The target is the ribonuclease VapC from the Rhizobium/Agrobacterium group: MFLDTSAIIEYFLEGPEYERISAALATGSQFFVSPTVVFEATTVLAGKRRIEVDDATKLVLDFLTELNAEILPATRDTALAALDAFSRYGKGRHPARLNFGDCFSYAGAKASGAALLYVGEDFRRTDLA

Our starting binder is a 67-residue minibinder: EEEEMDREMASMEQRLEEAKKEMEEDEDDGGPGSPEARRRREEYPLLLMYYRLFRLRRRLREIAEKN

Folding the sequences together gives this model.
């Protein structure tokens, strides 16, 4: 299961989909993220709770450790897959309106062959729905 | 909200302790023979994961309160 930033933030901030996300994390296995997810989840958490980035970093990394999640490497192939996602589903090009982070989450889910765990509407309009 | 999270964490800790004790009793009877023993073995890892992740949310709250 590849974790989009939106799923991690939903869990930590107890959003409307918290129970669904919490159940998926508890019952799922073989978790993956990308470096972009780590960065975005950390900076969003730090901003929304007004805590130091270092503190948010430790929380996010500990969260991934509890899940035994793998942080997928960012490579040339990662960049090309994210650009393909942008060409097909990107903001300003498609109703899915994938942004920068979404395109890399899309690429990571495709590369790992994993289902994508997310909240919100954007990925619902892609072939990863 | 703070009191609710503390109560929920205490409830999880109690449930974990009870579940662990119940599974130890199942093993004393020569292994998991009953549907109930099997359900307990399946449920304990889920409860433990809920607890471990929940502790991180509590830690987030504690850090935020100091800022």

The site is a largely helical surface, where the target's Y11, F12, L25, L59, F63 and L67 offer nonpolar contact, with charged residues such as E14, R49, D62 and E66 nearby. The binder lays its second helix across it. All the structures and outcomes here are computed predictions, not measurements. Mutations always refer to the binder, and each mutant is built on, and compared with, the best design so far.

We begin with Y50A and L53F. Y50 rests on the target's S22 and A26, while L53 sits among its Y11, L25, F63 and L67. The pair is predicted to be severely damaging. The mutant has no reliable placement, perhaps because alanine gives up surface while phenylalanine crowds a space that suits leucine.

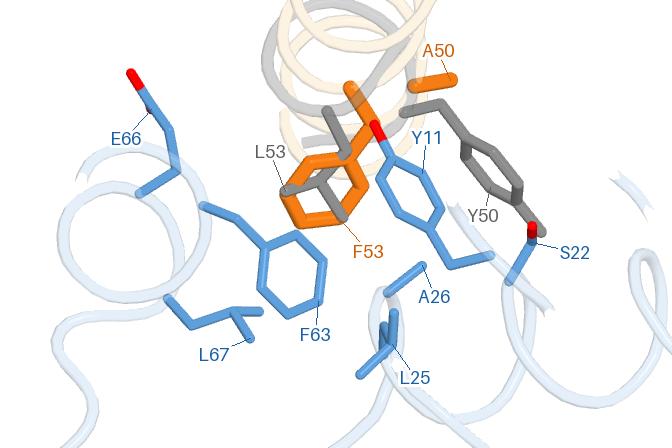
Y50A and L53F by the target's Y11, A26 and F63, with old side chains gray, new ones orange and target residues blue. These views use one predicted model apiece and draw its polar contacts as dashes; the text goes by what most predictions agree on, which may be fewer bonds.

The next mutant combines R52T, L53F and R57M. R52 touches the target's E66. R57 lies against its Y11, F12, E14 and Y18, with hydrogen bonds and a salt bridge to E14. The result is far inferior by the score, with no dependable pose. L53F recurs as a suspect, although losing the arginines could also contribute.

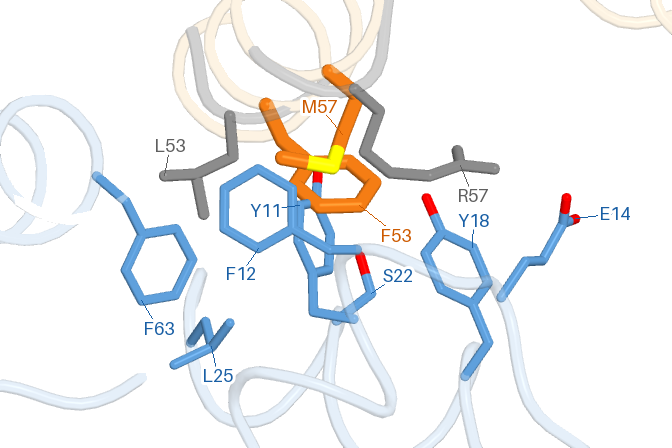
L53F and R57M, laid onto the earlier pose, near the target's Y11, E14 and F63.

Now take R57L with I63L, where I63 contacts the target's I51, D55 and L59. These are predicted to be tolerated, and the starting design stays. L63 loses touch with I51. L57 gives up arginine's polar bonds but keeps its neighbors, suggesting that nonpolar contact supplies much of this position's value.

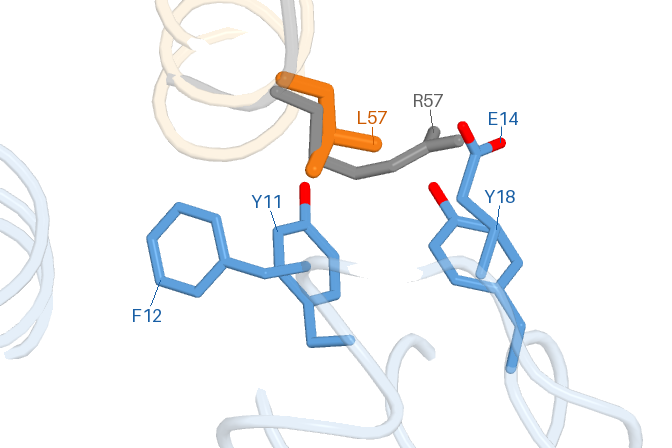
R57L beside the target's Y11, F12, E14 and Y18.

Y50W and L53M revisit the contacts around the target's A26 and Y11, joined by A64D at an alanine that grazes its R49 and I51. The prediction is heavy damage, and the binder's position becomes uncertain. Bulky tryptophan or flexible methionine may fit poorly, but we cannot separate their effects from the aspartate's.

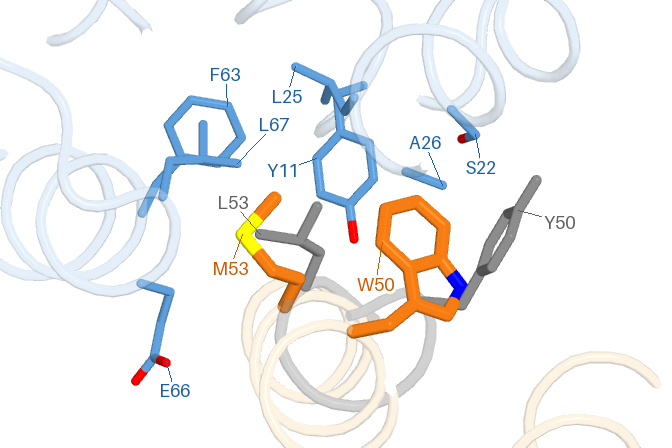
Y50W and L53M near the target's Y11, A26 and F63.

Consider R61A, A64E and N67Q. R61 has no lasting target contact, A64 is that grazing alanine, and N67 hydrogen-bonds to the backbone of the target's R50. This mutant is superior by the score, and all three mutations carry forward. E64 forms a salt bridge with the target's R49, Q67 rests on its I51, and A61 stays clear. Either new contact might help, but neither is isolated.

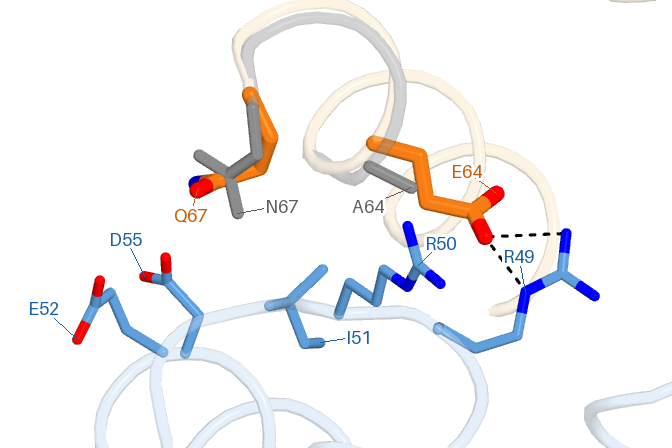
A64E and N67Q near the target's R49, R50 and I51.

From there we try E8R, M49I and F54L. E8, in the first helix, makes no steady contact. M49 touches the target's A26 and L67, and F54 has a backbone hydrogen bond to its Y11. The combination is predicted to be damaging. R8 gains a salt bridge to the target's E14 and L54 keeps the backbone bond, but I49 loses L67. The binder's R52 also loses a salt bridge to E66, and its L60 leaves L45. Looser packing may outweigh the new charge pair.

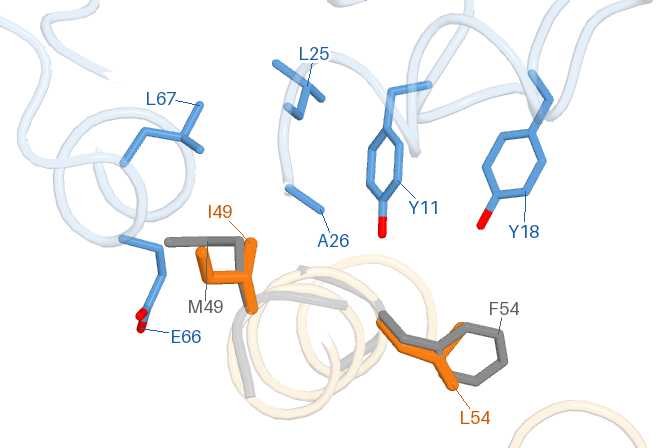
M49I and F54L near the target's Y11, A26 and L67.

L16I changes a residue away from the interface, and Y50E replaces the ring on the target's S22 and A26. The score is essentially unmoved, so we keep neither. E50 only brushes the target's Y11 and A26, and the binder's R52 again loses its salt bridge. Apparently both that bridge and the ring are dispensable here.

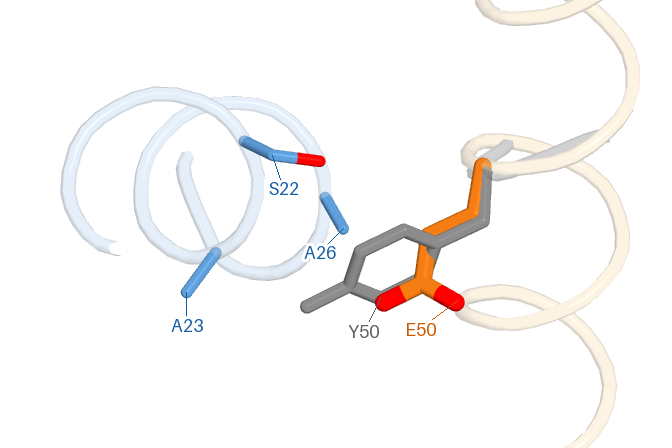
Y50E beside the target's S22, A23 and A26.

Next, F54L comes with I63K, altering the residue bonded to the target's Y11 and the one on its I51, D55 and L59. This proves far inferior by the score. The binder adopts a different pose, with L54 out of contact and K63 faintly touching the target's A26 and T27. A charge may be unwelcome against I51 and L59, even with D55 nearby.

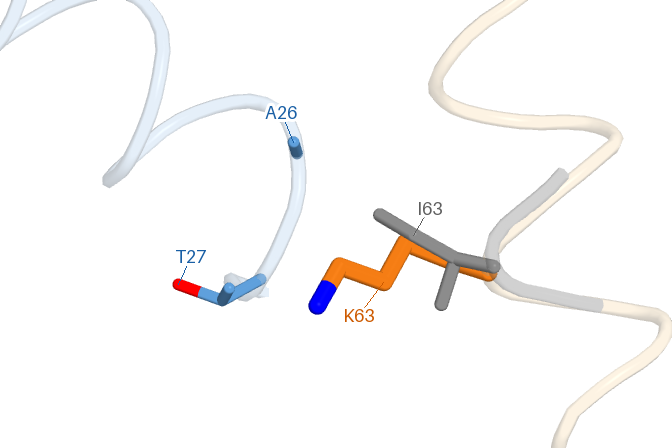
I63K near the target's A26 and T27, with the old binder laid onto the new pose.

R52E, L56K and E64K all change charge. R52 pairs with the target's E66, L56 lies on its F12, D62 and F63, and E64 pairs with its R49. Severe damage is predicted, and no convincing pose emerges. Plausibly, both reversals turn attraction into repulsion, while lysine 56 puts a charge against aromatic rings.

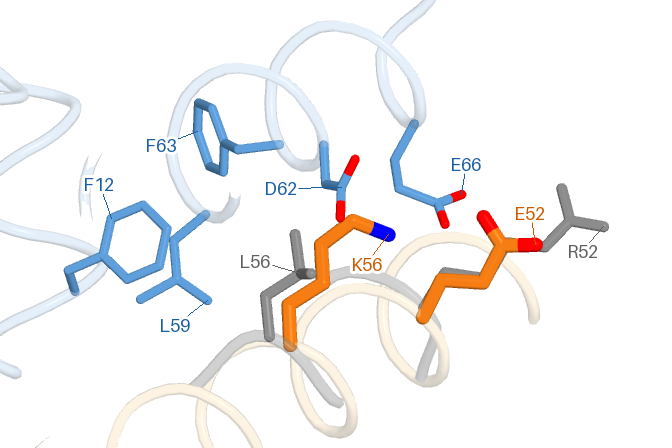
R52E and L56K, laid onto the earlier pose, near the target's F12, F63 and E66.

With M49V and F54K, we return to the residues touching the target's A26, L67 and Y11. By the score, the mutant is much inferior. V49 scarcely reaches the target's L25, A26 and L67, and the binder's Y50 leaves S22, though K54 retains the backbone bond. Valine is probably too short, and phenylalanine may offer something that bond does not capture.

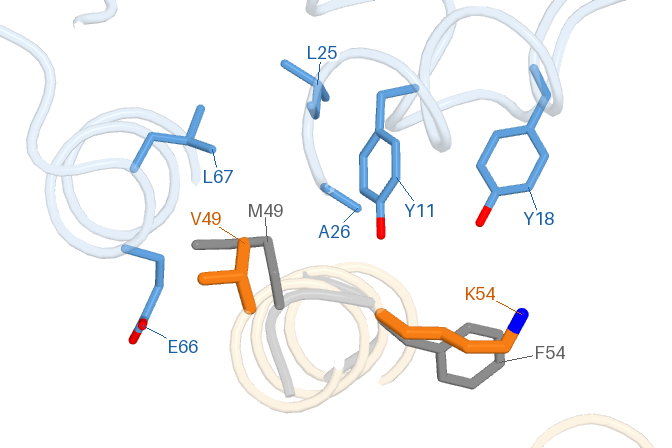
M49V and F54K near the target's Y11, L25, A26 and L67.

Then come Y50V, R57D and Q67W, replacing contacts with the target's A26, its E14 region and its I51, respectively. They are predicted to be strongly damaging, leaving the placement unresolved. Aspartate 57 is a reasonable suspect: unlike the tolerated leucine, it offers little nonpolar surface and brings negative charge toward the target's E14.

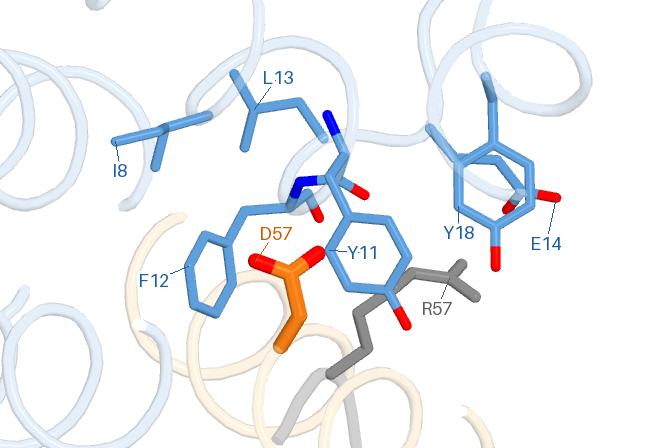
R57D, laid onto the earlier pose, by the target's Y11, F12, E14 and Y18.

L53I and I63V alter the leucine amid the target's Y11, L25, F63 and L67, and the isoleucine on its I51, D55 and L59. The pair comes out far inferior by the score. Yet I53 keeps the same partners, and V63 loses only L59. The contacts hardly explain so large a drop, though isoleucine's branching near the backbone might impair the fit or the helix.

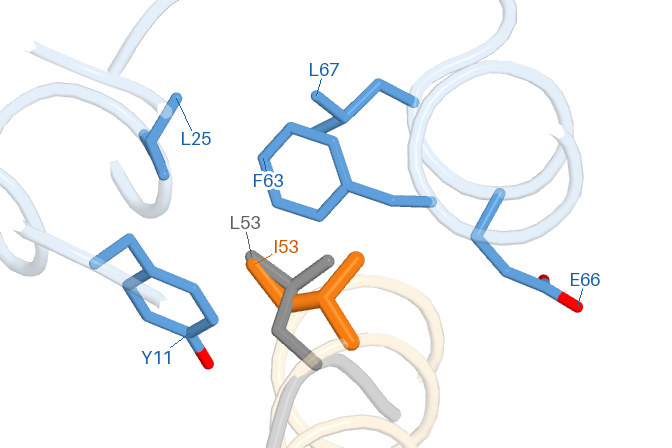
L53I among the target's Y11, L25, F63 and L67.

Now we pair E8R, at the uninvolved first-helix glutamate, with E64A, at the partner of the target's R49. This is predicted to be advantageous and becomes the best design so far. R8 bridges to the target's E14, while A64 merely grazes R49 and I51. The binder's Y50 gains A23, its R57 bonds to the F12 backbone, and its I63 loses L59. The new salt bridge may be the benefit, and the one at 64 is evidently not essential.

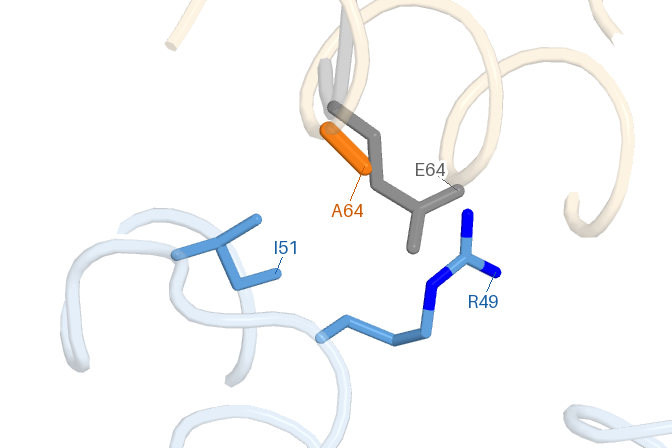
E64A beside the target's R49 and I51.

On that background, we try L53V and Q67F. L53 now also touches the target's E66, and Q67 lies on its I51. The predicted damage is large. V53 loses L25 and the backbone bond to Y11, and the binder's L46 and M49 leave T27 and A26. F67 adds the target's E52, but that seemingly cannot offset a poorer central fit.

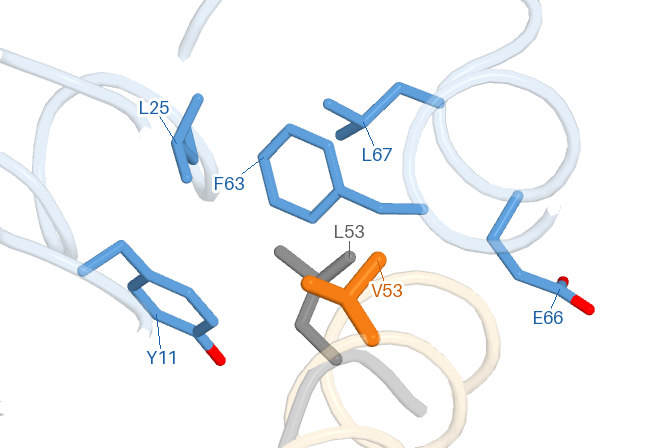
L53V among the target's Y11, L25, F63 and L67.

K21R and E62A change residues without steady contacts, alongside L46A at a leucine touching the target's T27. All together they are predicted to be tolerated, without gain, and are not kept. A46 touches the target's A26 instead, and the other two stay clear. This edge seems not to need a large side chain.

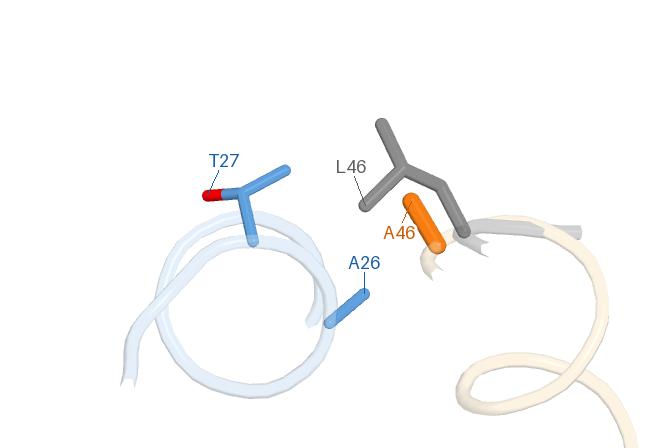
L46A beside the target's A26 and T27.

What about L53Y, R57M and I63F? These replace the central leucine, the arginine paired with the target's E14, and the isoleucine on its I51 and D55. The mutant is greatly inferior by the score, and the pose shifts. Y53 abandons the target's L25, F63 and L67 to hydrogen-bond with E14. M57 retains only F12, F63 on the binder adds the target's L59, and the binder's R8 loses its bridge. Tyrosine may simply not fit where leucine did.

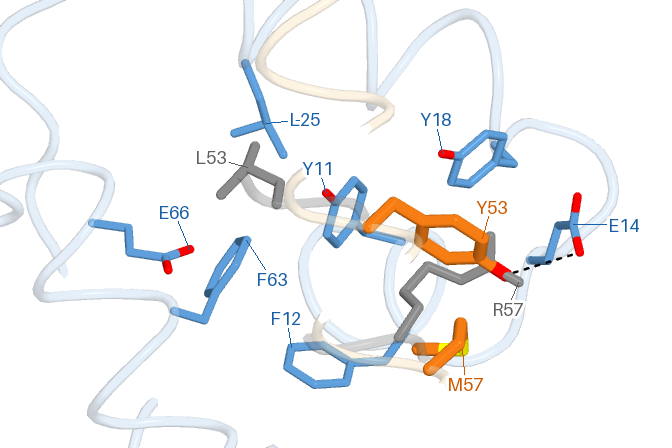
L53Y and R57M near the target's Y11, F12, E14 and Y18.

Next are L48Q, F54L and A64E. L48 has no steady contact, F54 bonds to the target's Y11, and A64 grazes its R49 and I51. The set is predicted to be damaging. Q48 stays clear, L54 keeps its bond and E64 restores the bridge to R49, while the binder's Y50 and R57 lose their gains at A23 and F12. F54L again accompanies a decline, though the contacts do not show why.

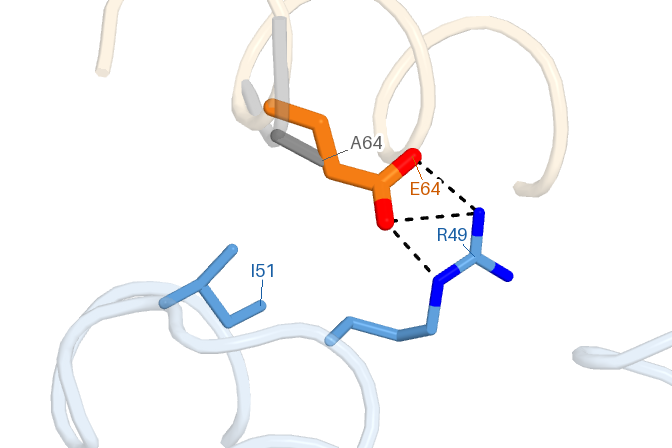
A64E beside the target's R49 and I51.

R55Y and A64R replace residues that only brush the target, at its E66 and at its R49 and I51. The outcome is far inferior by the score. Y55 makes no steady contact, and R64 presses against the target's R49, so repulsion between like charges is a likely contributor.

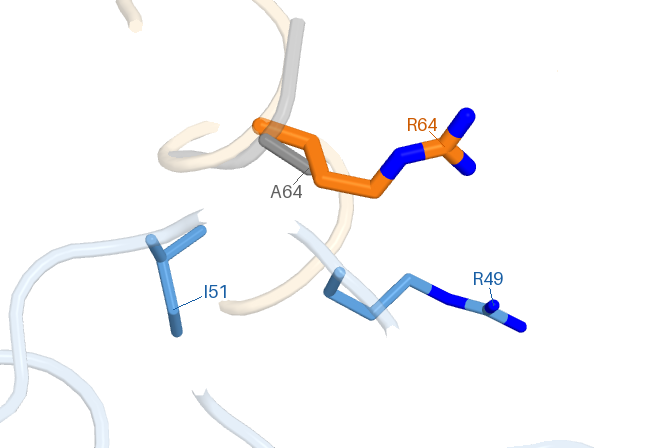
A64R beside the target's R49 and I51.

The best design overall is superior to the start by the score, has a confidently predicted interface, and carries E8R, R61A and N67Q: EEEEMDRRMASMEQRLEEAKKEMEEDEDDGGPGSPEARRRREEYPLLLMYYRLFRLRRRLAEIAEKQ

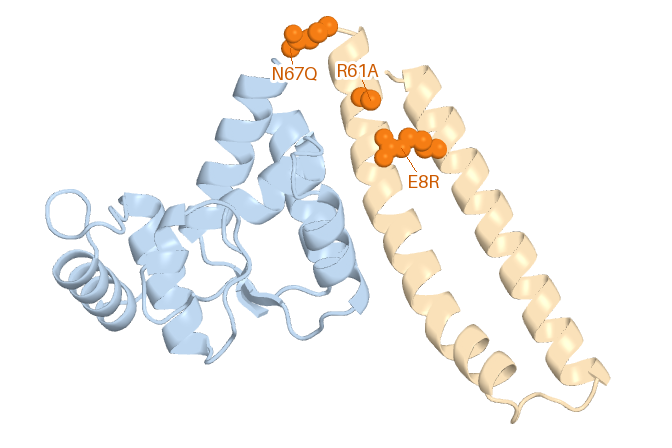
The final complex, with the target pale blue, the binder pale orange and side chains that differ from the start as orange spheres.

So what does this target want? Since mutations always came in groups, each preference is an inference. The predictions favor leucine at binder position 53, against the target's Y11, L25, F63 and L67. Every mutant replacing it fares far worse. The binder's L56 and L60 extend that nonpolar face over the target's F12, although L60 is never varied. Position 63 suits isoleucine or leucine, and 57 suits arginine or leucine. Methionine at 49 and phenylalanine at 54 are worth keeping, while 46 accepts alanine and 50 accepts glutamate.

Around this core, the favored design sets arginines at 8, 52 and 59 against the target's E14, E66 and D62, and glutamine at 67 against its I51. Its E1 pairs with the target's R49, beside which position 64 takes alanine or glutamate. The predictions argue against reshaping position 53, putting lysine into the nonpolar face, or placing like charges opposite the target's E14, R49 and E66.